# A nanobody against a YggL family protein

The target, a YggL family protein from an unclassified Caballeronia, presents a mixed surface: a helix bearing both acidic and hydrophobic side chains lies beside a glycine-rich strand. A binder must cover the nonpolar parts without stranding charges or backbone groups that water would otherwise satisfy.

Target sequence: MAKNYNRRQRKKLHLGEFQELVFRARAQLVQALDAEQIDILIDTFLEECVEANGMLVCGGINEDGLAFCVQSERLRGSATDSQREIMRQWLEGRPEFIDIEISALMDGWYGYPDD

Starting nanobody: EVQLVESGGGLVQPGGSLRLSCVGSGRISRSNSLGWYRQAPGQEPEFLARIYVQNFLYYADSVKGRFTISRDLAKSTVYLQMDYLKPEDTAVYYCNAASRGRRDEAWGQGTQVTVSS

Folding the sequences together gives this model.
Amino acid sequence: MAKNYNRRQRKKLHLGEFQELVFRARAQLVQALDAEQIDILIDTFLEECVEANGMLVCGGINEDGLAFCVQSERLRGSATDSQREIMRQWLEGRPEFIDIEISALMDGWYGYPDD
Amino acid sequence: EVQLVESGGGLVQPGGSLRLSCVGSGRISRSNSLGWYRQAPGQEPEFLARIYVQNFLYYADSVKGRFTISRDLAKSTVYLQMDYLKPEDTAVYYCNAASRGRRDEAWGQGTQVTVSS
Repeated sequence: MAKNYNRRQRKKLHLGEFQELVFRARAQLVQALDAEQIDILIDTFLEECVEANGMLVCGGINEDGLAFCVQSERLRGSATDSQREIMRQWLEGRPEFIDIEISALMDGWYGYPDD
Repeated sequence: EVQLVESGGGLVQPGGSLRLSCVGSGRISRSNSLGWYRQAPGQEPEFLARIYVQNFLYYADSVKGRFTISRDLAKSTVYLQMDYLKPEDTAVYYCNAASRGRRDEAWGQGTQVTVSS
């Protein structure tokens, strides 16, 4: 990945050891929830799953389900496979969700690298 | 306690756009969520959109695709961009700030939006 760059160049370009990995997640709601129920569910999700486990999320929810991207809360850090498993287990452990999909890790700046 | 002041309401023609702003007098915490609601005369209050601490978003189906919520924490401000306005969007619009678990919740005084030809 970064064979032709020195460390300063790799840091500026987010390459090699400075790569920042992310993953995507989505799930559908089993049934319609009203706005108050969704608010409580989202507060719980953000506190127990996301913040407690060093993640940041960007995305949203509506009456049909949720979809979002997950990154590390650490500056220049990568999301991990452990965090992917935590996300999957948290969503699967909740009765509100079905059809849970968690992507592989991918480059947050450049997407999946080409060969 | 946070006090909220809405602005940007007014009269607009159908199909037009408005951008509402809501400024907090105190520092809005990273853990606060910020939302927009509306109420037309004789109607129950309606949830429109909410933005959570990490920019996690929740839109009511009735406004998805037409309304966009955003915020600027440095300015203690939340925005509602409203596009493709219809007469049915006529209402008083309120912003809301809430701490997690709703222990601290604040409402603005409202701003009137009127969509009329």

All structures and binding effects here are computed, with no experimental measurement. Numbering runs sequentially along each chain, not by an antibody scheme. Each candidate is compared with the parent, the best design so far, and every swap is in the binder.

## 1. Gln54Val

Against the parent, Gln54Val has the predicted advantage in binding. In CDR2, Gln54 rests on target Leu56 and hydrogen-bonds to the target's Val57 backbone, whereas valine makes no lasting contact. However, binder Asn55 now packs on target Cys58 and forms a backbone hydrogen bond with Gly59, suggesting that the loop settles better along the strand. The candidate becomes the parent.

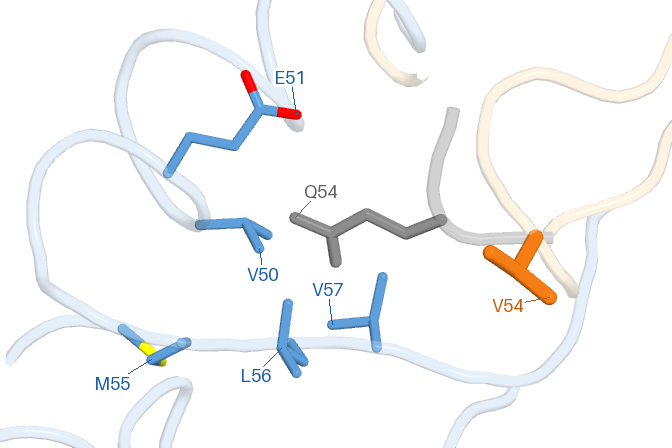
Gln54Val near target Leu56 and Val57, with the old side chain gray, the new one orange and target residues blue. Each close-up shows one of several predicted models, with close polar atoms joined by dashes; the discussion ignores those that don't recur across predictions.

## 2. Tyr58Gly

Tyr58Gly is predicted to be highly unfavorable. The CDR2 tyrosine covers target Ala35, Ile38 and Ile61, bridging helix and strand. Glycine yields no reliable pose, plausibly because it leaves this nonpolar patch bare.

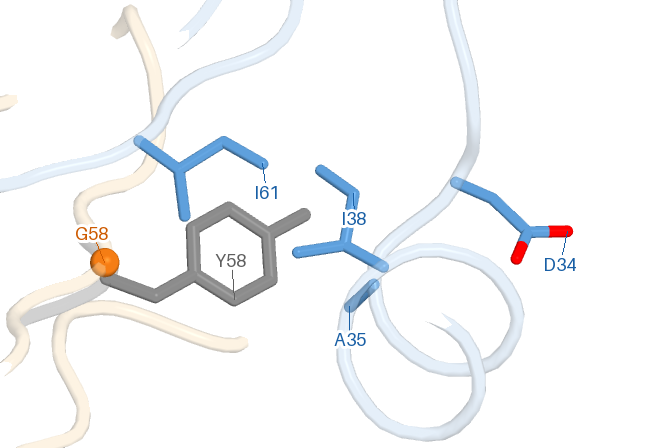
Tyr58Gly beside target Ala35, Ile38 and Ile61.

## 3. Leu57Phe

With Leu57Phe, the target is expected to be held about equally tightly. Both residues hydrogen-bond through their backbone to the backbone of target Gly59 and Ile61, a pairing that needs no particular side chain. The parent keeps leucine.

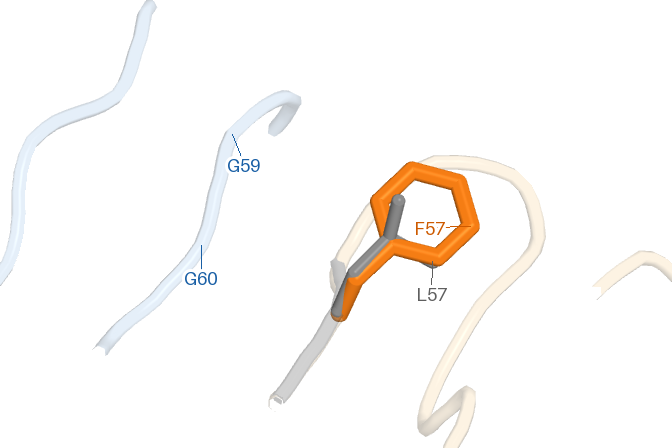
Leu57Phe beside target Gly59 and Gly60.

## 4. Phe56Leu

When it comes to Phe56Leu, predicted binding gets worse. The CDR2 ring lies between helix and strand, against target Ile42, Phe45, Val57, Gly59, Gly60, Ile61 and Phe68. Leucine keeps Val57 and the glycines and picks up Leu46, but loses the rest. It apparently fills the pocket too incompletely.

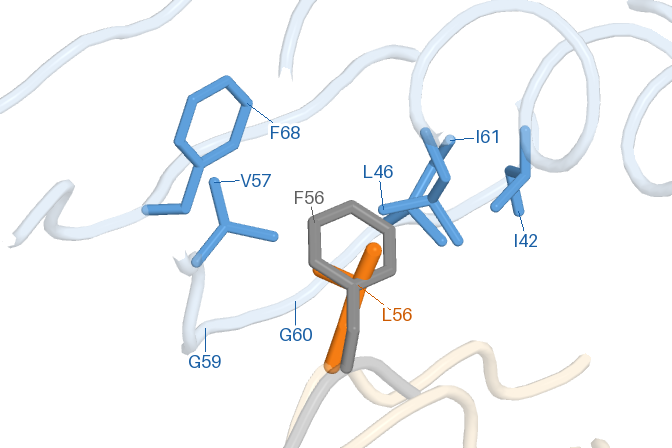
Phe56Leu among target Ile42, Leu46, Val57, Ile61 and Phe68.

## 5. Tyr52Met

Tyr52Met likely makes a far poorer binder than the parent. Tyr52, in CDR2, lies on target Asp39, Ile42 and Leu46 and hydrogen-bonds to Asp39. Methionine gives no dependable pose, so the loss could reflect the missing ring, the missing hydroxyl or both.

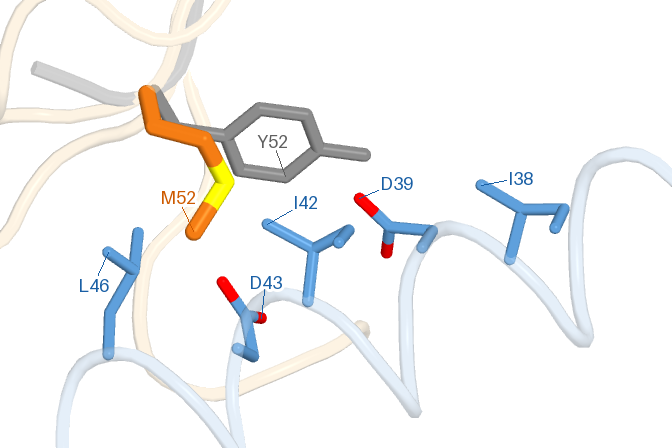
Tyr52Met laid onto the parent's pose, near target Asp39, Ile42 and Leu46.

## 6. Phe56Tyr

For Phe56Tyr, modelled binding deteriorates sharply, and no trustworthy pose emerges. The swap adds only a hydroxyl, but the pocket lined by target Ile42, Phe45 and Phe68 may offer too little room or compensation for a polar group stripped of water.

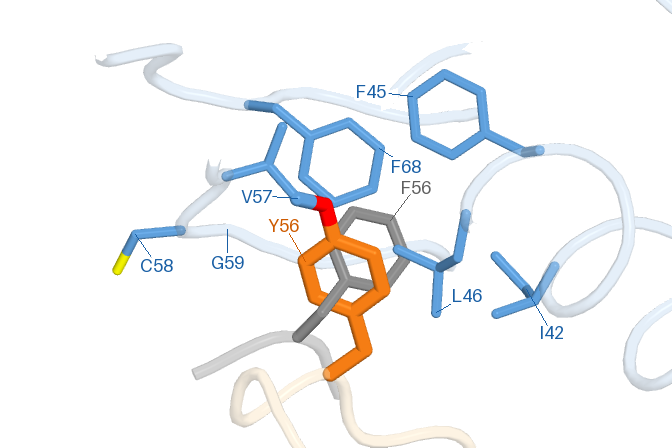
Phe56Tyr among target Ile42, Phe45, Val57 and Phe68.

## 7. Phe56Ser

Between Phe56Ser and the parent, the predicted advantage lies heavily with the parent. The complex cannot be placed with confidence. Small and polar, serine would presumably leave empty the hydrophobic pocket that phenylalanine fills.

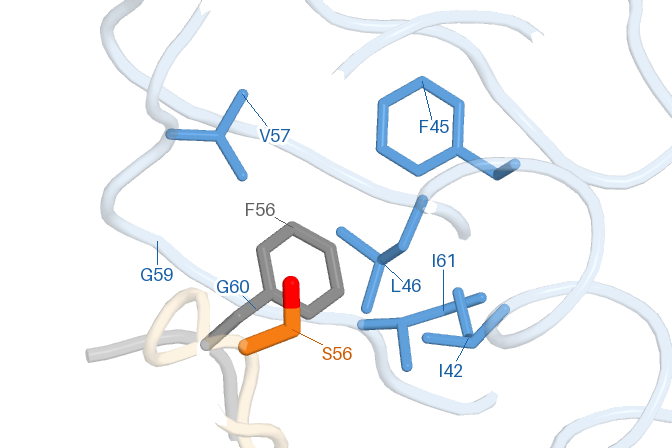
Phe56Ser laid onto the parent's pose, near target Ile42, Phe45, Val57 and Ile61.

## 8. Arg100Lys

Arg100Lys is computed to be unfavorable. In CDR3, Arg100 packs on target Asp43 and Leu46 and forms salt bridges with Asp43 and Glu51. Lysine retains only the Glu51 bridge, and binder Gly101 loses its backbone hydrogen bond to Asp43. Arginine's broad guanidinium group seems better able to span these acids.

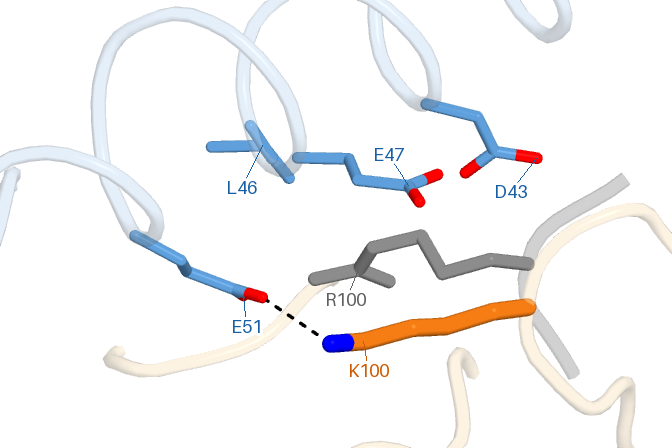
Arg100Lys near target Asp43, Leu46 and Glu51.

## 9. Phe56Tyr/Tyr58Asp

Should Phe56Tyr/Tyr58Asp be adopted, the predicted hold on the target would be much weaker. No convincing pose is found. Aspartate would put a charge by target Ile38 and Ile61, but Tyr56 is very damaging alone, so the aspartate's share is unknown.

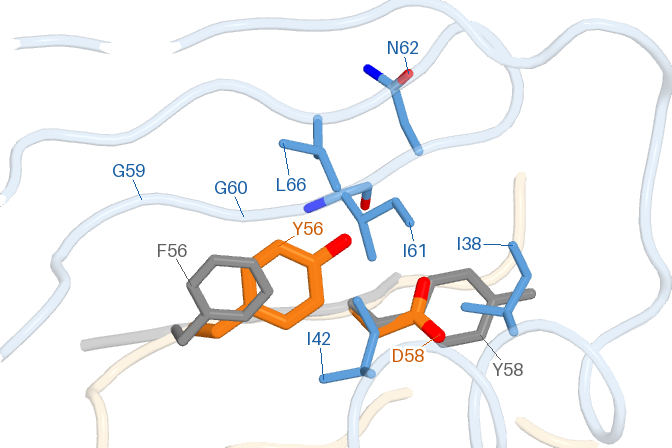
Phe56Tyr/Tyr58Asp laid onto the parent's pose, near target Ile38, Ile42 and Ile61.

## 10. Val53Gly

With Val53Gly, predicted binding gets better. The CDR2 valine only grazes target Leu46, Glu51 and Val57, and glycine just brushes Leu46. Elsewhere, binder Arg30 gains contact with target Leu56, while binder Phe47 leaves target Ala35. These shifts explain little, though glycine may let the loop adopt an easier conformation. This candidate is the new parent.

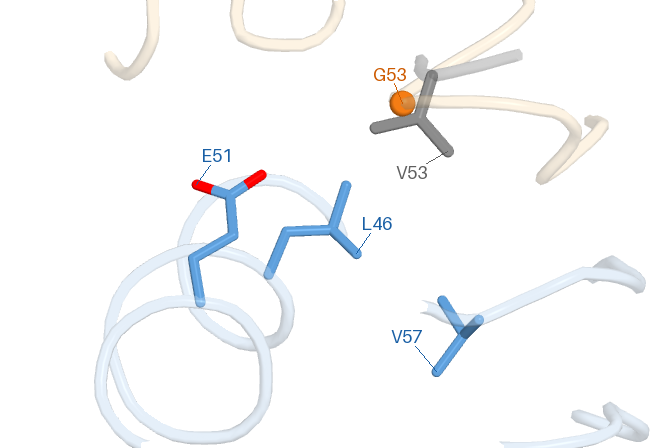
Val53Gly near target Leu46, Glu51 and Val57.

## 11. Arg30Ser/Leu57Tyr

Arg30Ser/Leu57Tyr is likely a poorer binder than the parent. In CDR1, serine loses arginine's contact with target Leu56. Tyr57 preserves the backbone pairing and adds packing on target Gly59 and Gly60. Since position 57 tolerates phenylalanine, suspicion falls on the serine, but the swaps are not separated.

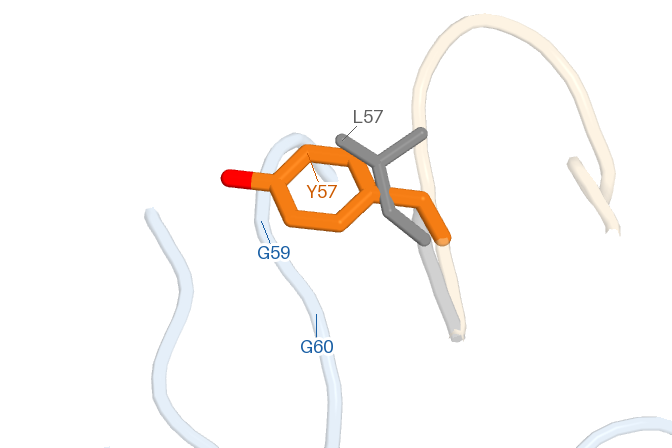
Leu57Tyr beside target Gly59 and Gly60.

## 12. Phe56Tyr

For Phe56Tyr in the Gly53 parent, computed binding again deteriorates greatly. This time there is a pose: tyrosine keeps most of the ring's contacts and hydrogen-bonds to the backbone of target Gly60, but loses target Phe45. The new bond apparently cannot repay burying the hydroxyl and disturbing the fit.

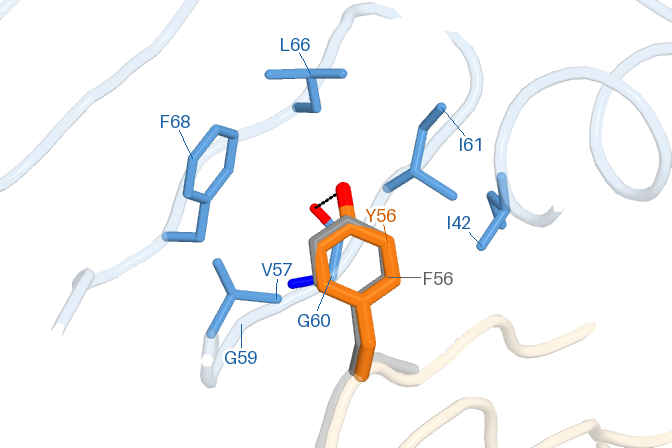
Phe56Tyr among target Ile42, Gly60, Ile61 and Phe68.

## 13. Tyr58Met

Tyr58Met against the parent is roughly a tie in predicted binding. Methionine gives up target Ala35 but still covers Ile38 and Ile61, suggesting that a long nonpolar chain can replace the ring. Binder Arg30 exchanges target Leu56 for a salt bridge with Glu73. The parent is unchanged.

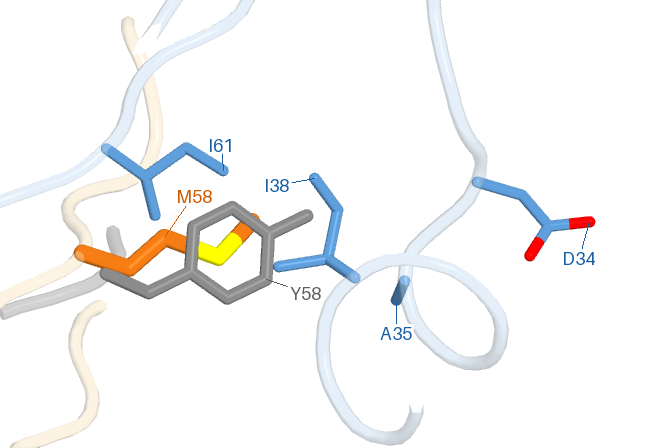
Tyr58Met beside target Ala35, Ile38 and Ile61.

## 14. Tyr52Leu/Tyr58Arg

Tyr52Leu/Tyr58Arg is predicted to be strongly unfavorable. Leu52 still touches target Asp39 and Ile42 but loses Leu46 and the hydrogen bond. Arg58 preserves tyrosine's packing and adds a salt bridge to target Asp39. The result with Met52 makes the lost ring at 52 the likelier cause, although this pair cannot prove it.

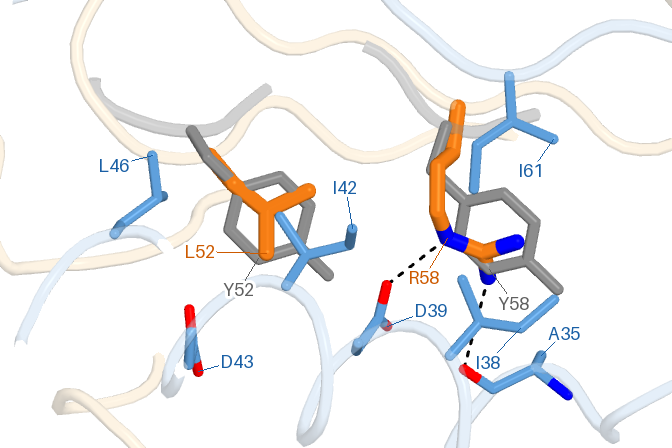
Tyr52Leu/Tyr58Arg near target Ile38, Asp39, Ile42 and Ile61.

## 15. Tyr52Phe

If Tyr52Phe is adopted, the target should be held about as tightly, according to the model. Phenylalanine lacks the hydrogen bond but packs on target Asp39, Ile42, Asp43 and Leu46. The flat ring thus appears to matter more than its hydroxyl. Tyrosine stays in the parent.

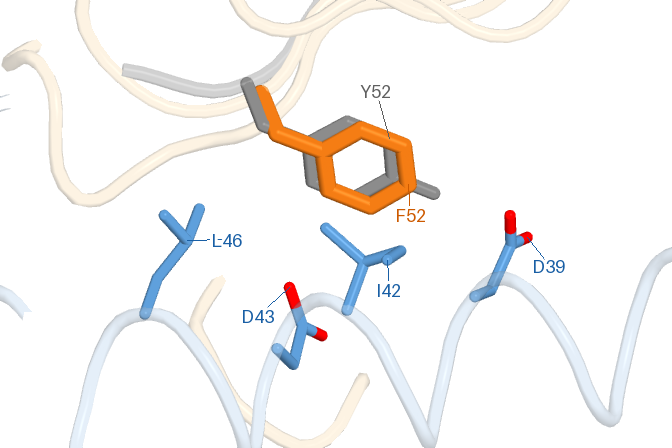
Tyr52Phe against target Asp39, Ile42, Asp43 and Leu46.

## 16. Arg30Asn

As for Arg30Asn, expected binding gets worse. Asparagine, like serine, makes no persistent target contact. Losing target Leu56 is an incomplete explanation, since the Met58 and Phe52 candidates lose it without evident cost. Arginine's reach and positive charge near an acidic surface may matter more.

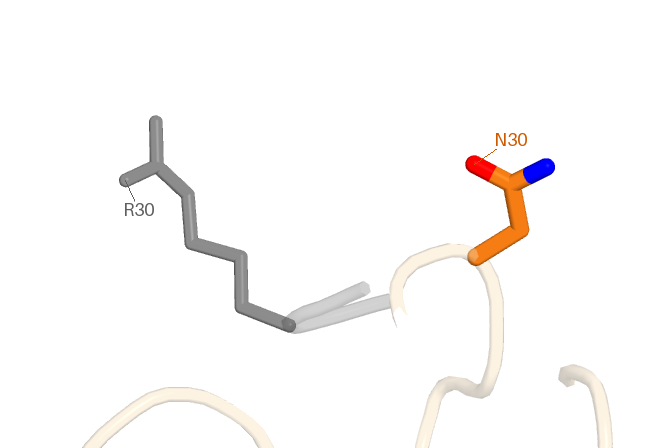
Arg30Asn with the old binder laid onto the new pose, and no target residue close enough to be drawn.

## 17. Arg50Lys

Arg50Lys is likely on par with the parent as a binder. Lysine at this CDR2 position keeps the salt bridge to target Asp39, so either cation seems adequate. Binder Arg102 gains a bridge to target Glu36 and binder Phe56 loses target Phe45, with no clear net effect. The swap is not carried forward.

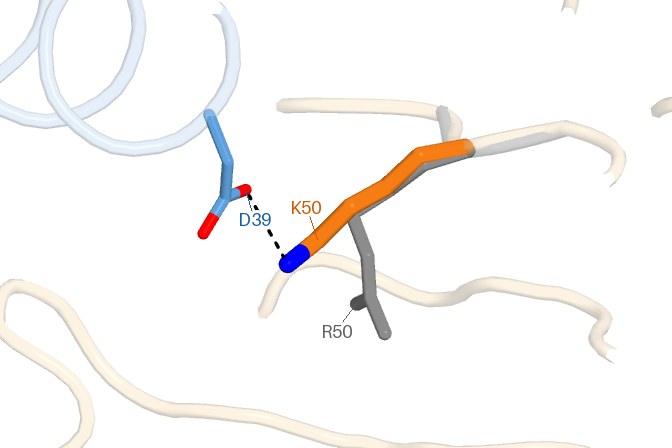
Arg50Lys beside target Asp39.

## 18. Tyr58Arg/Gly101Glu

For Tyr58Arg/Gly101Glu, predicted binding improves on the parent. Arg58 gives up target Ala35 but lies across Ile38 and Ile61 and forms a salt bridge with Asp39, suiting a nonpolar patch with an acidic rim. In CDR3, Glu101 loses glycine's backbone hydrogen bond to target Asp43 and makes no stable contact. Binder Arg30 moves from target Leu56 to Glu51. Arg58 offers the more visible explanation, but neither swap is tested alone. Both are kept.

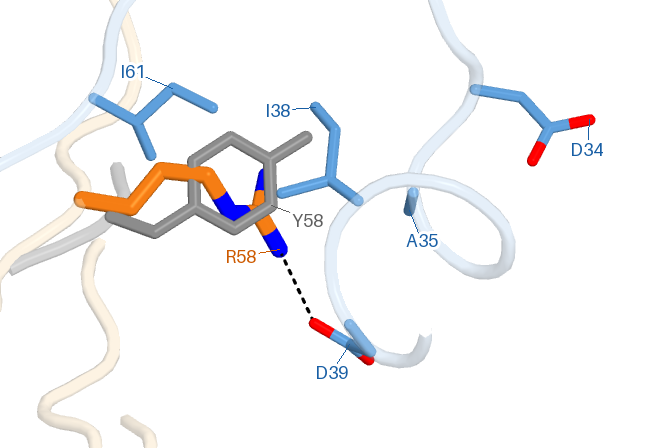
Tyr58Arg near target Ile38, Asp39 and Ile61.

## The resulting design

The best design carries Val53Gly/Gln54Val/Tyr58Arg/Gly101Glu. It is predicted to bind far better than the starting nanobody, with a confidently modelled interface.

Final sequence: EVQLVESGGGLVQPGGSLRLSCVGSGRISRSNSLGWYRQAPGQEPEFLARIYGVNFLRYADSVKGRFTISRDLAKSTVYLQMDYLKPEDTAVYYCNAASRERRDEAWGQGTQVTVSS

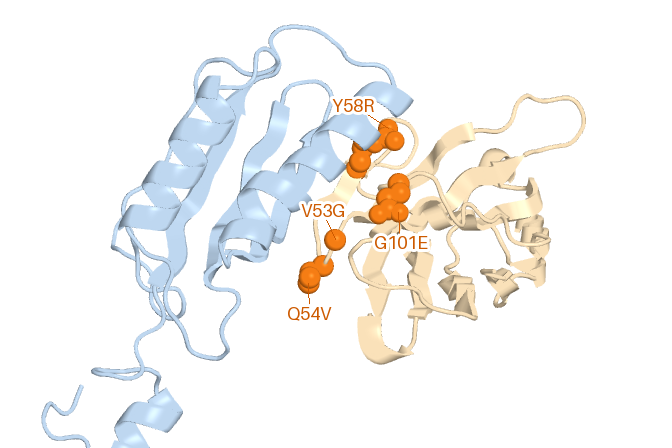
The final complex, with the target pale blue, the binder pale orange and side chains that differ from the start as orange spheres.

## What this target wants

The predictions favor an interface centered on CDR2. Binder Phe56 fills the hydrophobic pocket between helix and strand, while the backbones of binder Asn55 and Leu57 pair with target Gly59 and Ile61. Position 57 accepts leucine or phenylalanine, and glycine at 53 and valine at 54 are favored despite little direct contact.

Binder position 52 appears to need an aromatic ring, tyrosine or phenylalanine, over target Asp39 and Ile42. Position 58 calls for enough side chain to cover target Ile38 and Ile61: tyrosine, methionine or, alongside Glu101, arginine.

Around this core, the models favor cations facing the target's acids. In the final design, binder Arg100 pairs with target Glu51, and binder Arg30 with Glu51 and Glu73. Position 50 takes arginine or lysine.

The predictions argue against a smaller or hydroxyl-bearing residue at 56, a nonaromatic one at 52, glycine at 58, lysine at 100 and a short neutral side chain at 30.